# Mutating a minibinder against a bacterial helicase

The target was a bacterial helicase.

Target sequence: MQIKIFTISVLDNTQSENDLNKFLRAHKILEVQNQLIQNNNSAHWCFCIKYLENSYNSTINSPKSSSKKIDYKTVLDEKTFELFSKLREIRKAIASEDGVPAYAVFTDEELVSISKLETISKPSLLTIKGIGDKKIERFAERVISRIKD

Starting binder: SAEKAFEDIELAADFLFDGGADKEYFIENYYDSMEEDEYEEFYETHGFSEEEVEEIFQAFGDAYENRPSEADLERRKKEIYEKFFAGR

Co-folded model of the target and the binder:
Amino acid sequence: MQIKIFTISVLDNTQSENDLNKFLRAHKILEVQNQLIQNNNSAHWCFCIKYLENSYNSTINSPKSSSKKIDYKTVLDEKTFELFSKLREIRKAIASEDGVPAYAVFTDEELVSISKLETISKPSLLTIKGIGDKKIERFAERVISRIKD
Amino acid sequence: SAEKAFEDIELAADFLFDGGADKEYFIENYYDSMEEDEYEEFYETHGFSEEEVEEIFQAFGDAYENRPSEADLERRKKEIYEKFFAGR
Repeated sequence: MQIKIFTISVLDNTQSENDLNKFLRAHKILEVQNQLIQNNNSAHWCFCIKYLENSYNSTINSPKSSSKKIDYKTVLDEKTFELFSKLREIRKAIASEDGVPAYAVFTDEELVSISKLETISKPSLLTIKGIGDKKIERFAERVISRIKD
Repeated sequence: SAEKAFEDIELAADFLFDGGADKEYFIENYYDSMEEDEYEEFYETHGFSEEEVEEIFQAFGDAYENRPSEADLERRKKEIYEKFFAGR
């Protein structure tokens, strides 16, 4: 992962804005952070952009990225998205408690499936691909109880 | 640590394959489900390249999908550790 920093003046930003947008289009962006920096006589936007370095492996990004990053807010109805968002918070908490990555607890695809269940229980969770007895034993009770809060 | 990173991938594979996943599911879903700090751990903390991360997850997927026995799975996991993780 690489970092690129842009500083854009609030008063004269046409060229700097074009440079930023060109950079964003040219690279696979992981995160964009911005902060307004002000003093008495000037204001600047500081952009810290985390990105993957472009490499020989553009084909790796293309065929394996058959599942693009999904904007779940636009794909799920509002009620389902609310539950999905709560499940992501619960997953993050469980991952932190256990000292494991979020992807070892549940995948995003699994959380979408959980959010669509009529009844969230150990038997219903077992119907979801990627969720087996080991995941149920370790995580299911915490998920079920924290959803009810 | 590199040992922790190895154990995390092992745990994820063990859980997903127990849940009926195959290699394709494992490969497609790890990338989309990673948080920012998990990306940073691989690339900045451990110094893996994008290619190395891909190779590591492919190797775990192969080992779990094609495991004839627990002894063979443990041997393949040891080989993965020695190839990519030892000395990091």

All the structures and changes in binding below were computed, not measured.

## Candidate 1: Leu16Ala and Asp32Arg

With Leu16Ala and Asp32Arg, the modelled complex seemed more tightly bound. On the binder's first helix, Leu16 had rested against target Thr107 and Gly130, whereas alanine only grazed Gly130. On the second helix, Asp32 had brushed target Asp108, whereas arginine made a backbone-to-backbone hydrogen bond with target Lys68 in a shifted pose.

Removing an acid from beside another acid may have helped, but neither mutation was tested alone. Both were carried forward into the best design so far.

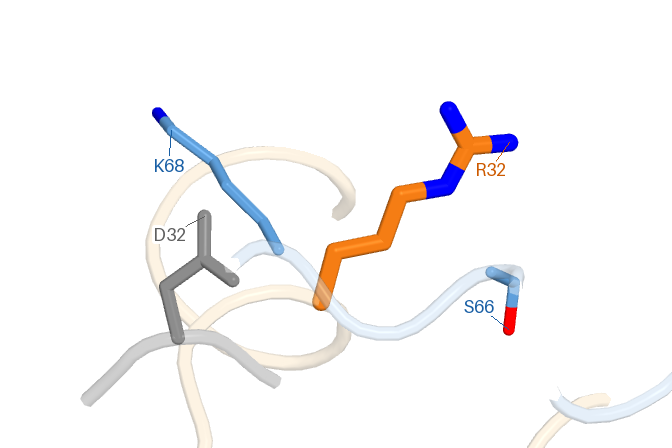
Asp32Arg with the old binder laid onto the new pose, showing the old side chain in gray, the new one in orange and target Ser66 and Lys68 in blue. Dashes in these pictures mark polar contacts in a single prediction; the discussion ignores those that don't recur across predictions.

## Candidate 2: Asp18Ser, Ser33Asn and Glu44His

The predicted grip of the Asp18Ser, Ser33Asn and Glu44His variant loosened sharply, and no reliable pose emerged. Binder Asp18 had hydrogen-bonded to the backbone of target Asp133 and Lys134, while binder Ser33 and Glu44 had made only glancing contacts. I suspect the shorter, neutral serine could not replace that carboxylate. The mutations were dropped.

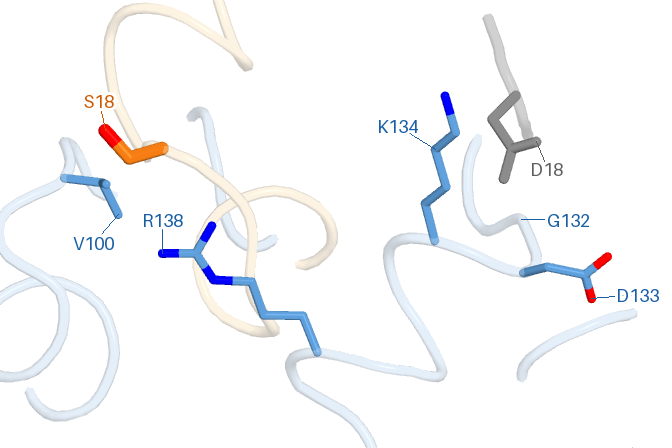
Asp18Ser laid onto the earlier pose, near target Gly132, Asp133 and Lys134.

## Candidate 3: Arg32Gly and Phe42Leu

If Arg32Gly and Phe42Leu were made, binding would probably be compromised, according to the prediction. Glycine lost the binder's backbone bond to target Lys68, and leucine on the third helix lost Phe42's faint contact with target Tyr103. Glycine's flexibility may have unsettled the second helix, though either mutation could have been responsible. Neither was kept.

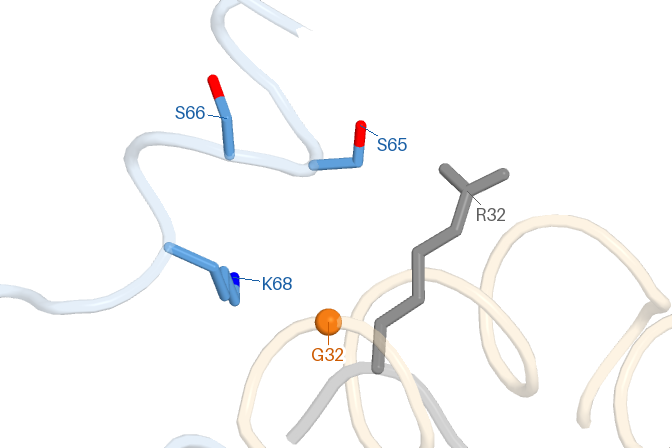
Arg32Gly beside target Ser65, Ser66 and Lys68.

## Candidate 4: Tyr25Gly and Phe57Tyr

In the presence of Tyr25Gly and Phe57Tyr, computed binding appeared diminished. Binder Tyr25 had lain against target Lys129 and Gly130, hydrogen-bonding to Glu110 and the Lys129 backbone. Glycine kept none of this, and the pose moved. Tyr57, on the binder's fourth helix, gained a hydrogen bond to target Tyr103, apparently too little to compensate. The pair was discarded.

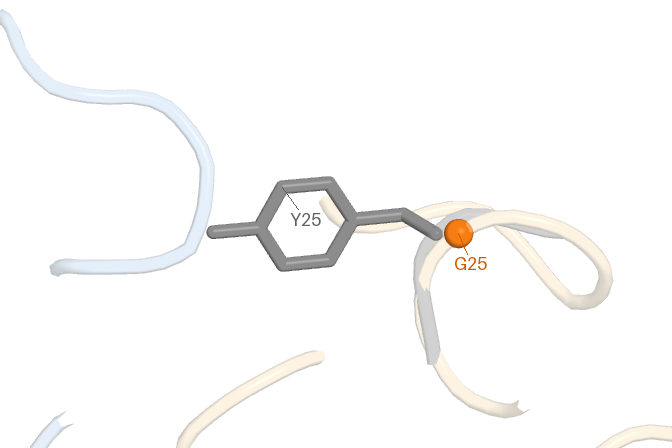
Tyr25Gly with the old binder laid onto the new pose, where no target residue is close enough to draw.

## Candidate 5: Gly19Thr and Tyr25Gln

The way I read the prediction, Gly19Thr with Tyr25Gln was a large loss for binding. The variant could not be placed with confidence and was set aside. Binder Gly19 had bonded backbone to backbone with target Gly130, a close approach that a branched threonine might obstruct. Glutamine could still offer hydrogen bonds at binder position 25, but lacked tyrosine's broad ring.

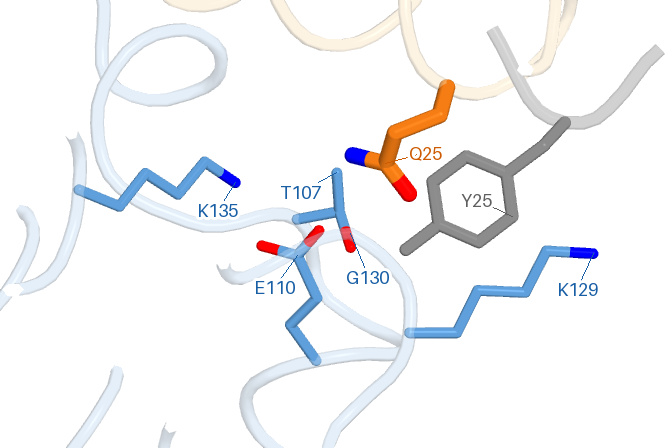
Tyr25Gln on the earlier pose, among target Thr107, Glu110, Lys129 and Gly130.

## Candidate 6: Tyr31Lys and Phe57Tyr

With Tyr31Lys and Phe57Tyr, the predicted complex seemed more loosely bound. Lysine lost binder Tyr31's light touch on target Ser66, and Tyr57 merely skimmed target Tyr103, as phenylalanine had. The binder shifted, and its Asn29 and Arg32 lost their hydrogen bonds to target Lys68. A new positive charge at position 31 may have suited this lysine-rich target loop poorly. Neither mutation was retained.

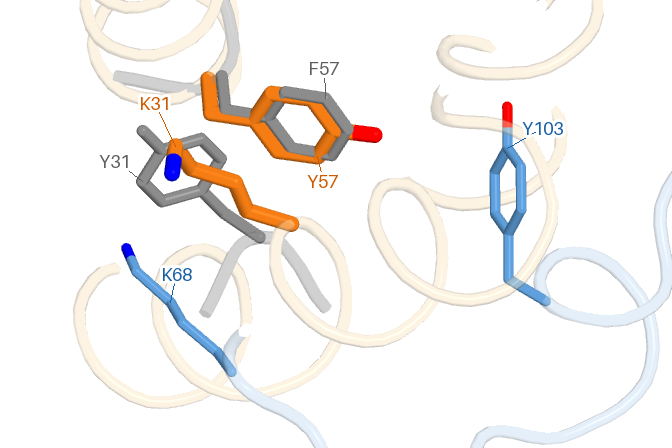
Tyr31Lys and Phe57Tyr with target Lys68 and Tyr103, the old binder overlaid on the new pose.

## Candidate 7: Glu40Asp and Glu44Asp

The modelled grip of the Glu40Asp and Glu44Asp variant neither tightened nor loosened appreciably. On the binder's third helix, Asp40 preserved the salt bridge to target Lys22, while Asp44 gave up only marginal contacts with target Lys22 and Arg25. Shorter acids seemed adequate here, but the best design so far stayed unchanged.

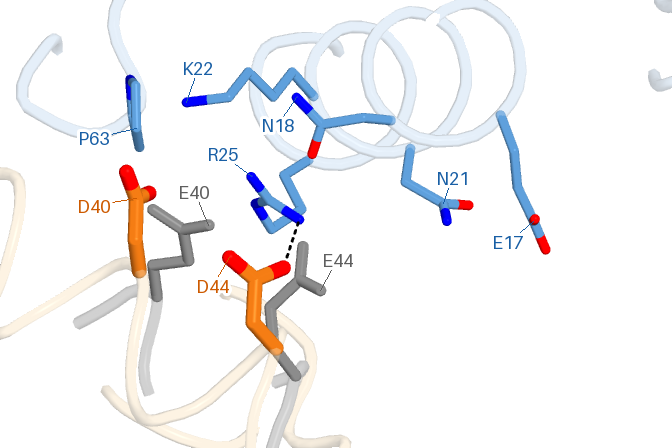
Glu40Asp and Glu44Asp near target Asn21, Lys22 and Arg25.

## Candidate 8: Asp14Ser and Arg32Lys

If Asp14Ser and Arg32Lys were made, binding would be expected to stay about the same. Binder Ser14 hydrogen-bonded to target Lys134, which the aspartate had hardly reached. Binder Lys32 only brushed target Ser67, and the bonds from positions 29 and 32 to target Lys68 disappeared. Gains and losses may have cancelled, or keeping the positive charge may have sufficed. The pair was not adopted.

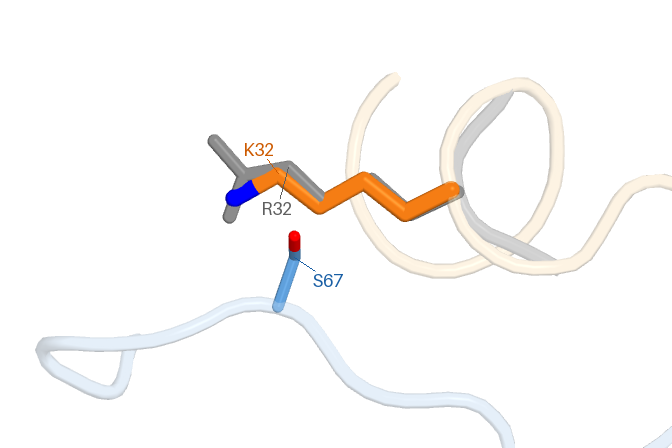
Arg32Lys beside target Ser67, the old binder overlaid on the new pose.

## Candidate 9: Leu11Ile and Ala16Val

In the presence of Leu11Ile and Ala16Val, predicted binding appeared greatly diminished, with no dependable pose. Binder Leu11 had nestled against target Val100, and Ala16 had just reached target Gly130. Both replacements branch next to the backbone, which could have strained the first helix or crowded its binding face. Both were dropped.

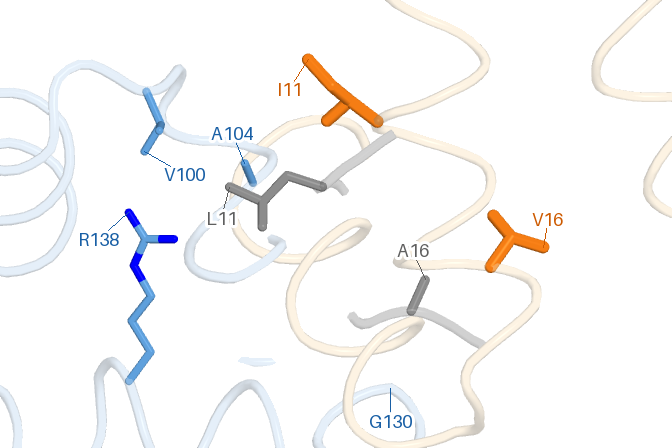
Leu11Ile and Ala16Val on the earlier pose, with target Val100, Ala104 and Gly130.

## Candidate 10: Glu40Gln and Tyr43Trp

As I see it, Glu40Gln with Tyr43Trp was a non-event for predicted binding. Neutral glutamine lost the salt bridge to target Lys22, while tryptophan traded a faint contact with target Arg25 for a hydrogen bond to Tyr103. As the pose shifted, binder Phe42 settled against target Val100 and Pro101, but binder Leu11 left Val100. It looked like an even exchange and was not kept.

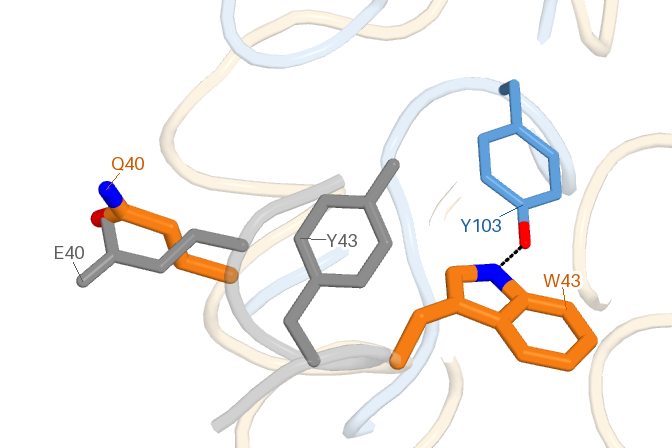
Tyr43Trp and Glu40Gln with target Tyr103, the old binder overlaid on the new pose.

## Candidate 11: Phe15Lys and Glu50Asp

With Phe15Lys and Glu50Asp, the computed complex seemed far more loosely bound, and its arrangement was uncertain. Binder Phe15 had sat against target Lys134, Lys135, Arg138 and Phe139, and binder Glu50 against target Lys64. The patch around position 15 offered a ring and greasy side-chain stems tipped with positive charge, so another lysine was plausibly repelled. The pair was rejected.

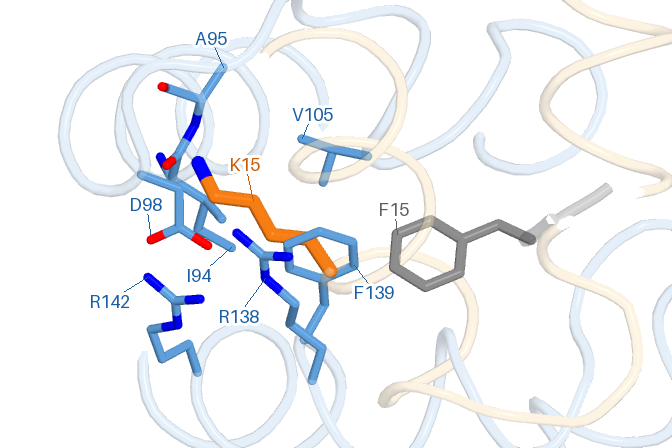
Phe15Lys on the earlier pose, near target Val105, Arg138, Phe139 and Arg142.

## Candidate 12: Tyr30Phe, Arg32Asp and Tyr43Arg

The predicted grip of the Tyr30Phe, Arg32Asp and Tyr43Arg variant loosened. Without its hydroxyl, binder residue 30 stayed against target Tyr103 but lost its hydrogen bond to Lys135 and its contact with Thr107. Binder Asp32 gave up the bond to target Lys68 and returned beside Asp108, while Arg43 lost a slight contact with target Arg25.

The shifted pose added a salt bridge from binder Asp22 to target Lys129, seemingly not enough to cover the losses. Nothing was carried forward.

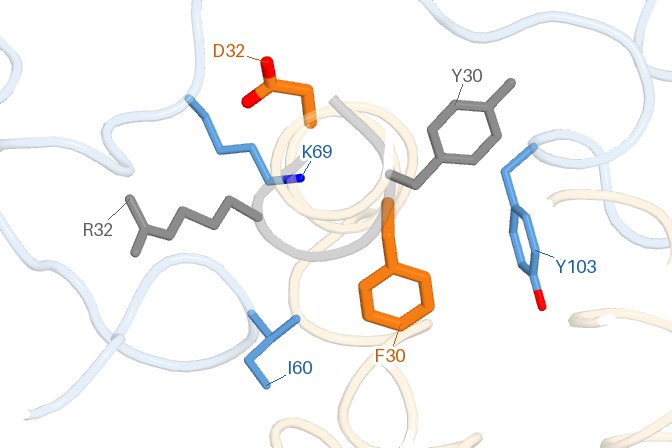
Tyr30Phe and Arg32Asp with target Ile60, Lys69 and Tyr103, the old binder overlaid on the new pose.

## Candidate 13: Ile9Gln and Glu51Leu

If Ile9Gln and Glu51Leu were made, binding would be expected to suffer badly. No trustworthy pose was found, and the pair was discarded. Binder Ile9 had only grazed target Tyr103, and Glu51 had no lasting target contact, so the contacts did not explain this result.

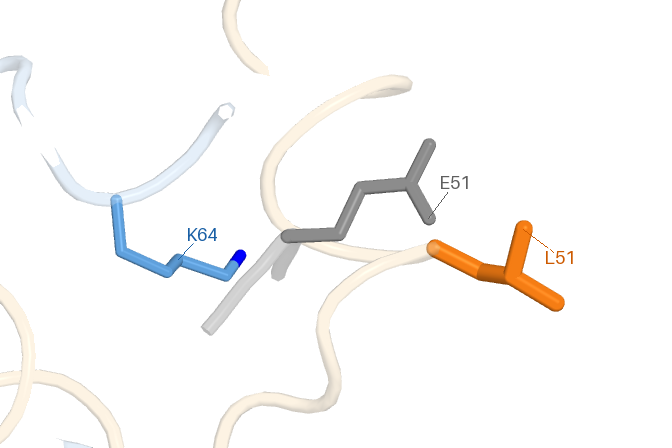
Glu51Leu on the earlier pose, near target Lys64.

## Candidate 14: Phe15His and Glu44His

In the presence of Phe15His and Glu44His, modelled binding appeared much diminished. Of the target patch that phenylalanine had covered, binder His15 retained only Lys135, and His44 made no persistent contact. The pose moved, adding a salt bridge from binder Glu35 to target Arg91 but breaking the bonds to target Lys68. Histidine was perhaps too polar for position 15. Neither mutation was kept.

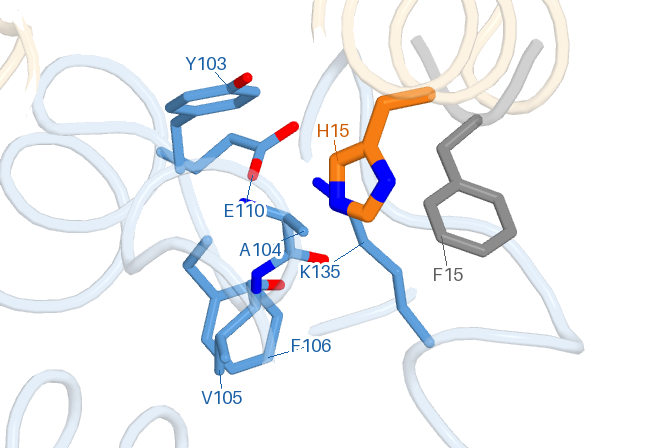
Phe15His with target Ala104, Glu110 and Lys135, the old binder overlaid on the new pose.

## Candidate 15: Phe15Trp, Gly19Ser and Ser33Gln

To my eye, Phe15Trp, Gly19Ser and Ser33Gln together were a heavy loss for predicted binding. Yet binder Trp15 kept phenylalanine's partners and added target Ala104, Ser19 contacted target Gly130 and Ile131, and Gln33 made a backbone hydrogen bond to target Lys69.

Elsewhere, binder Asp18 lost its bond to the target Lys134 backbone, and the bonds to target Lys68 went too. The larger side chains may have won their contacts at the expense of a close fit nearby. The set was dropped.

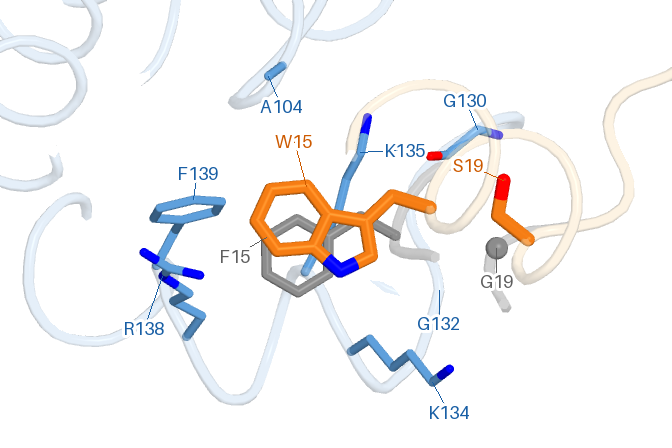
Phe15Trp and Gly19Ser among target Ala104, Gly130, Lys134 and Phe139.

## Candidate 16: Leu11Met and Phe15Lys

With Leu11Met and Phe15Lys, the predicted complex seemed much more loosely bound and had no convincing pose. Methionine might have replaced binder Leu11 against target Val100, but lysine again brought positive charge toward target Lys134, Lys135 and Arg138. That repetition made Phe15Lys my main suspect, although it was never tested alone. The best design so far stood.

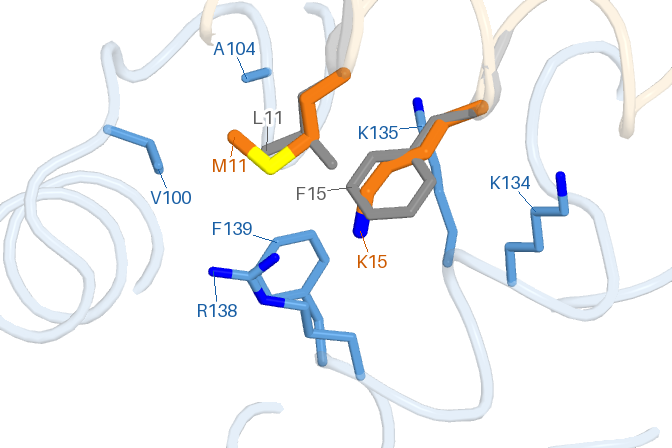
Phe15Lys and Leu11Met on the earlier pose, with target Val100, Lys134, Lys135 and Arg138.

## Candidate 17: Tyr31Pro and Tyr39Glu

The computed grip of the Tyr31Pro and Tyr39Glu variant tightened. On the binder's third helix, Tyr39 had made no stable target contact, whereas glutamate formed a salt bridge with target Lys69. Binder position 31 merely swapped a light touch on target Ser66 for one on Lys69.

In the shifted pose, binder Arg32 moved its backbone bond from target Lys68 to Lys69, binder Asp22 paired with target Lys129, and binder Glu35 escaped the like charge of target Asp108. Better charge matching was a plausible explanation, though proline may also have reshaped the second helix. Both mutations joined the best design so far.

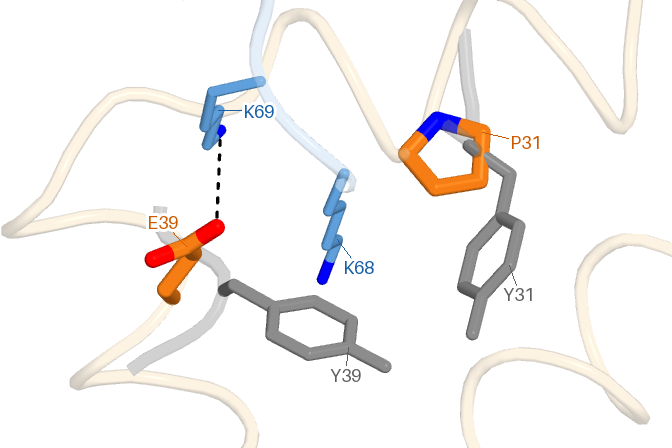
Tyr39Glu and Tyr31Pro with target Lys68 and Lys69, the old binder overlaid on the new pose.

## Candidate 18: Ile9Val and Glu50Gln

If Ile9Val and Glu50Gln were made, binding would probably be severely compromised, going by the prediction. The variant had no reliable pose and was set aside. Binder Ile9 had only skimmed target Tyr103, and Glu50 no longer had a consistent target partner, so the contacts offered no clear cause.

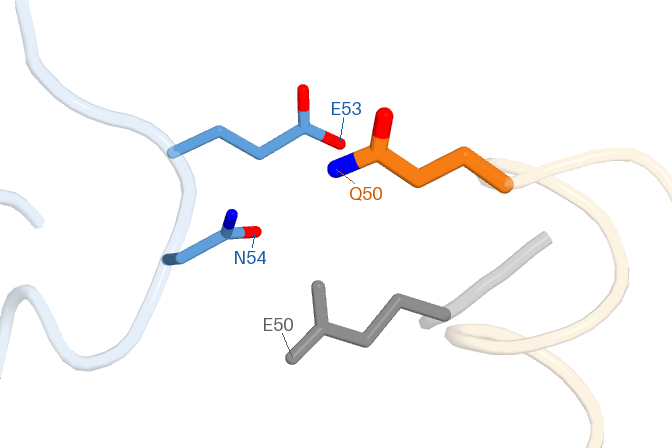
Glu50Gln on the earlier pose, near target Glu53 and Asn54.

## Candidate 19: Ala5Leu, Ile9Val and Phe15Leu

In the presence of Ala5Leu, Ile9Val and Phe15Leu, predicted binding appeared enhanced. Binder Leu15 stayed against target Lys134, Lys135 and Phe139 while releasing Arg138, and binder Leu11 gained contact with target Ala104. Binder position 5 still had no regular target contact, and position 9 still only brushed target Tyr103.

A compact hydrophobic residue at position 15 may have let the helix seat better, but the credit could not be divided. Ile9Val was evidently tolerable in this company. All three were kept.

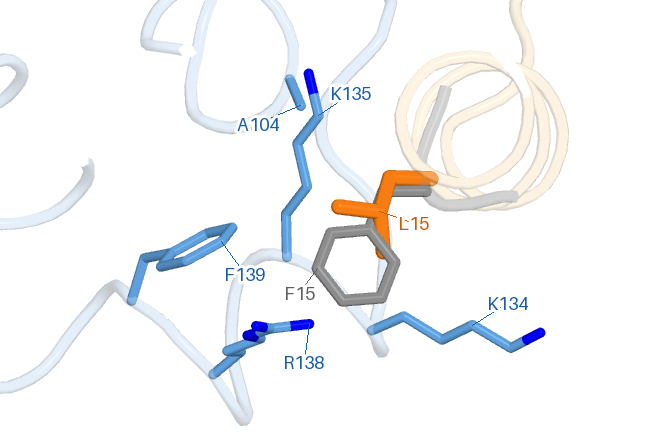
Phe15Leu among target Ala104, Lys134, Lys135, Arg138 and Phe139.

## The final design and what this target wants

Candidate 19 was the best overall, and its predicted binding was far better than the starting binder's, with a confidently modelled interface. It carried Ala5Leu, Ile9Val, Phe15Leu, Leu16Ala, Tyr31Pro, Asp32Arg and Tyr39Glu.

Final binder: SAEKLFEDVELAADLAFDGGADKEYFIENYPRSMEEDEEEEFYETHGFSEEEVEEIFQAFGDAYENRPSEADLERRKKEIYEKFFAGR

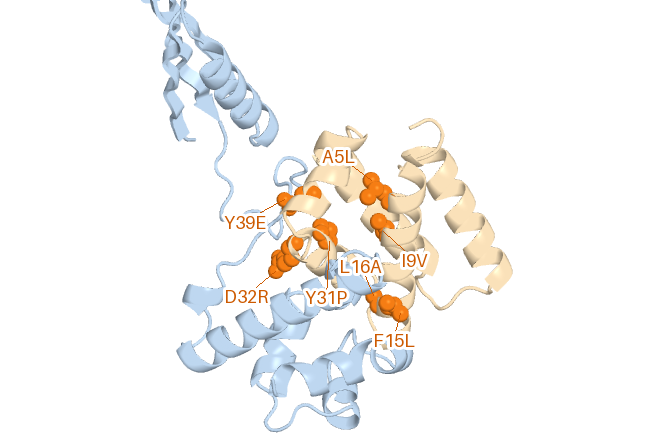
The whole final complex, with the target in pale blue, the binder in pale orange and the side chains that differ from the start as orange spheres.

On the binder's first helix, the predictions favored hydrophobic side chains of moderate size: Leu11 against target Val100 and Ala104, and leucine or phenylalanine at position 15 against target Lys134, Lys135 and Phe139. They also favored small residues at binder positions 16 and 19 near target Gly130, with Asp18 holding the target backbone.

On the second helix, they favored tyrosines at positions 25 and 30, each supplying both a ring and a hydrogen-bonding hydroxyl, and a long positive side chain at 32. Around these, binder acids met target bases: Asp22 with Lys129, Glu35 with Arg88 and Arg91, and Glu39 with Lys69.

Because the mutations came in groups, the warnings about single positions remain inferences. The predictions disfavored binders with a charged, polar or oversized residue at 15, added branching at 11 and 16, any of the tested replacements for Asp18, Gly19, Tyr25 or Tyr30, or glycine or aspartate at 32.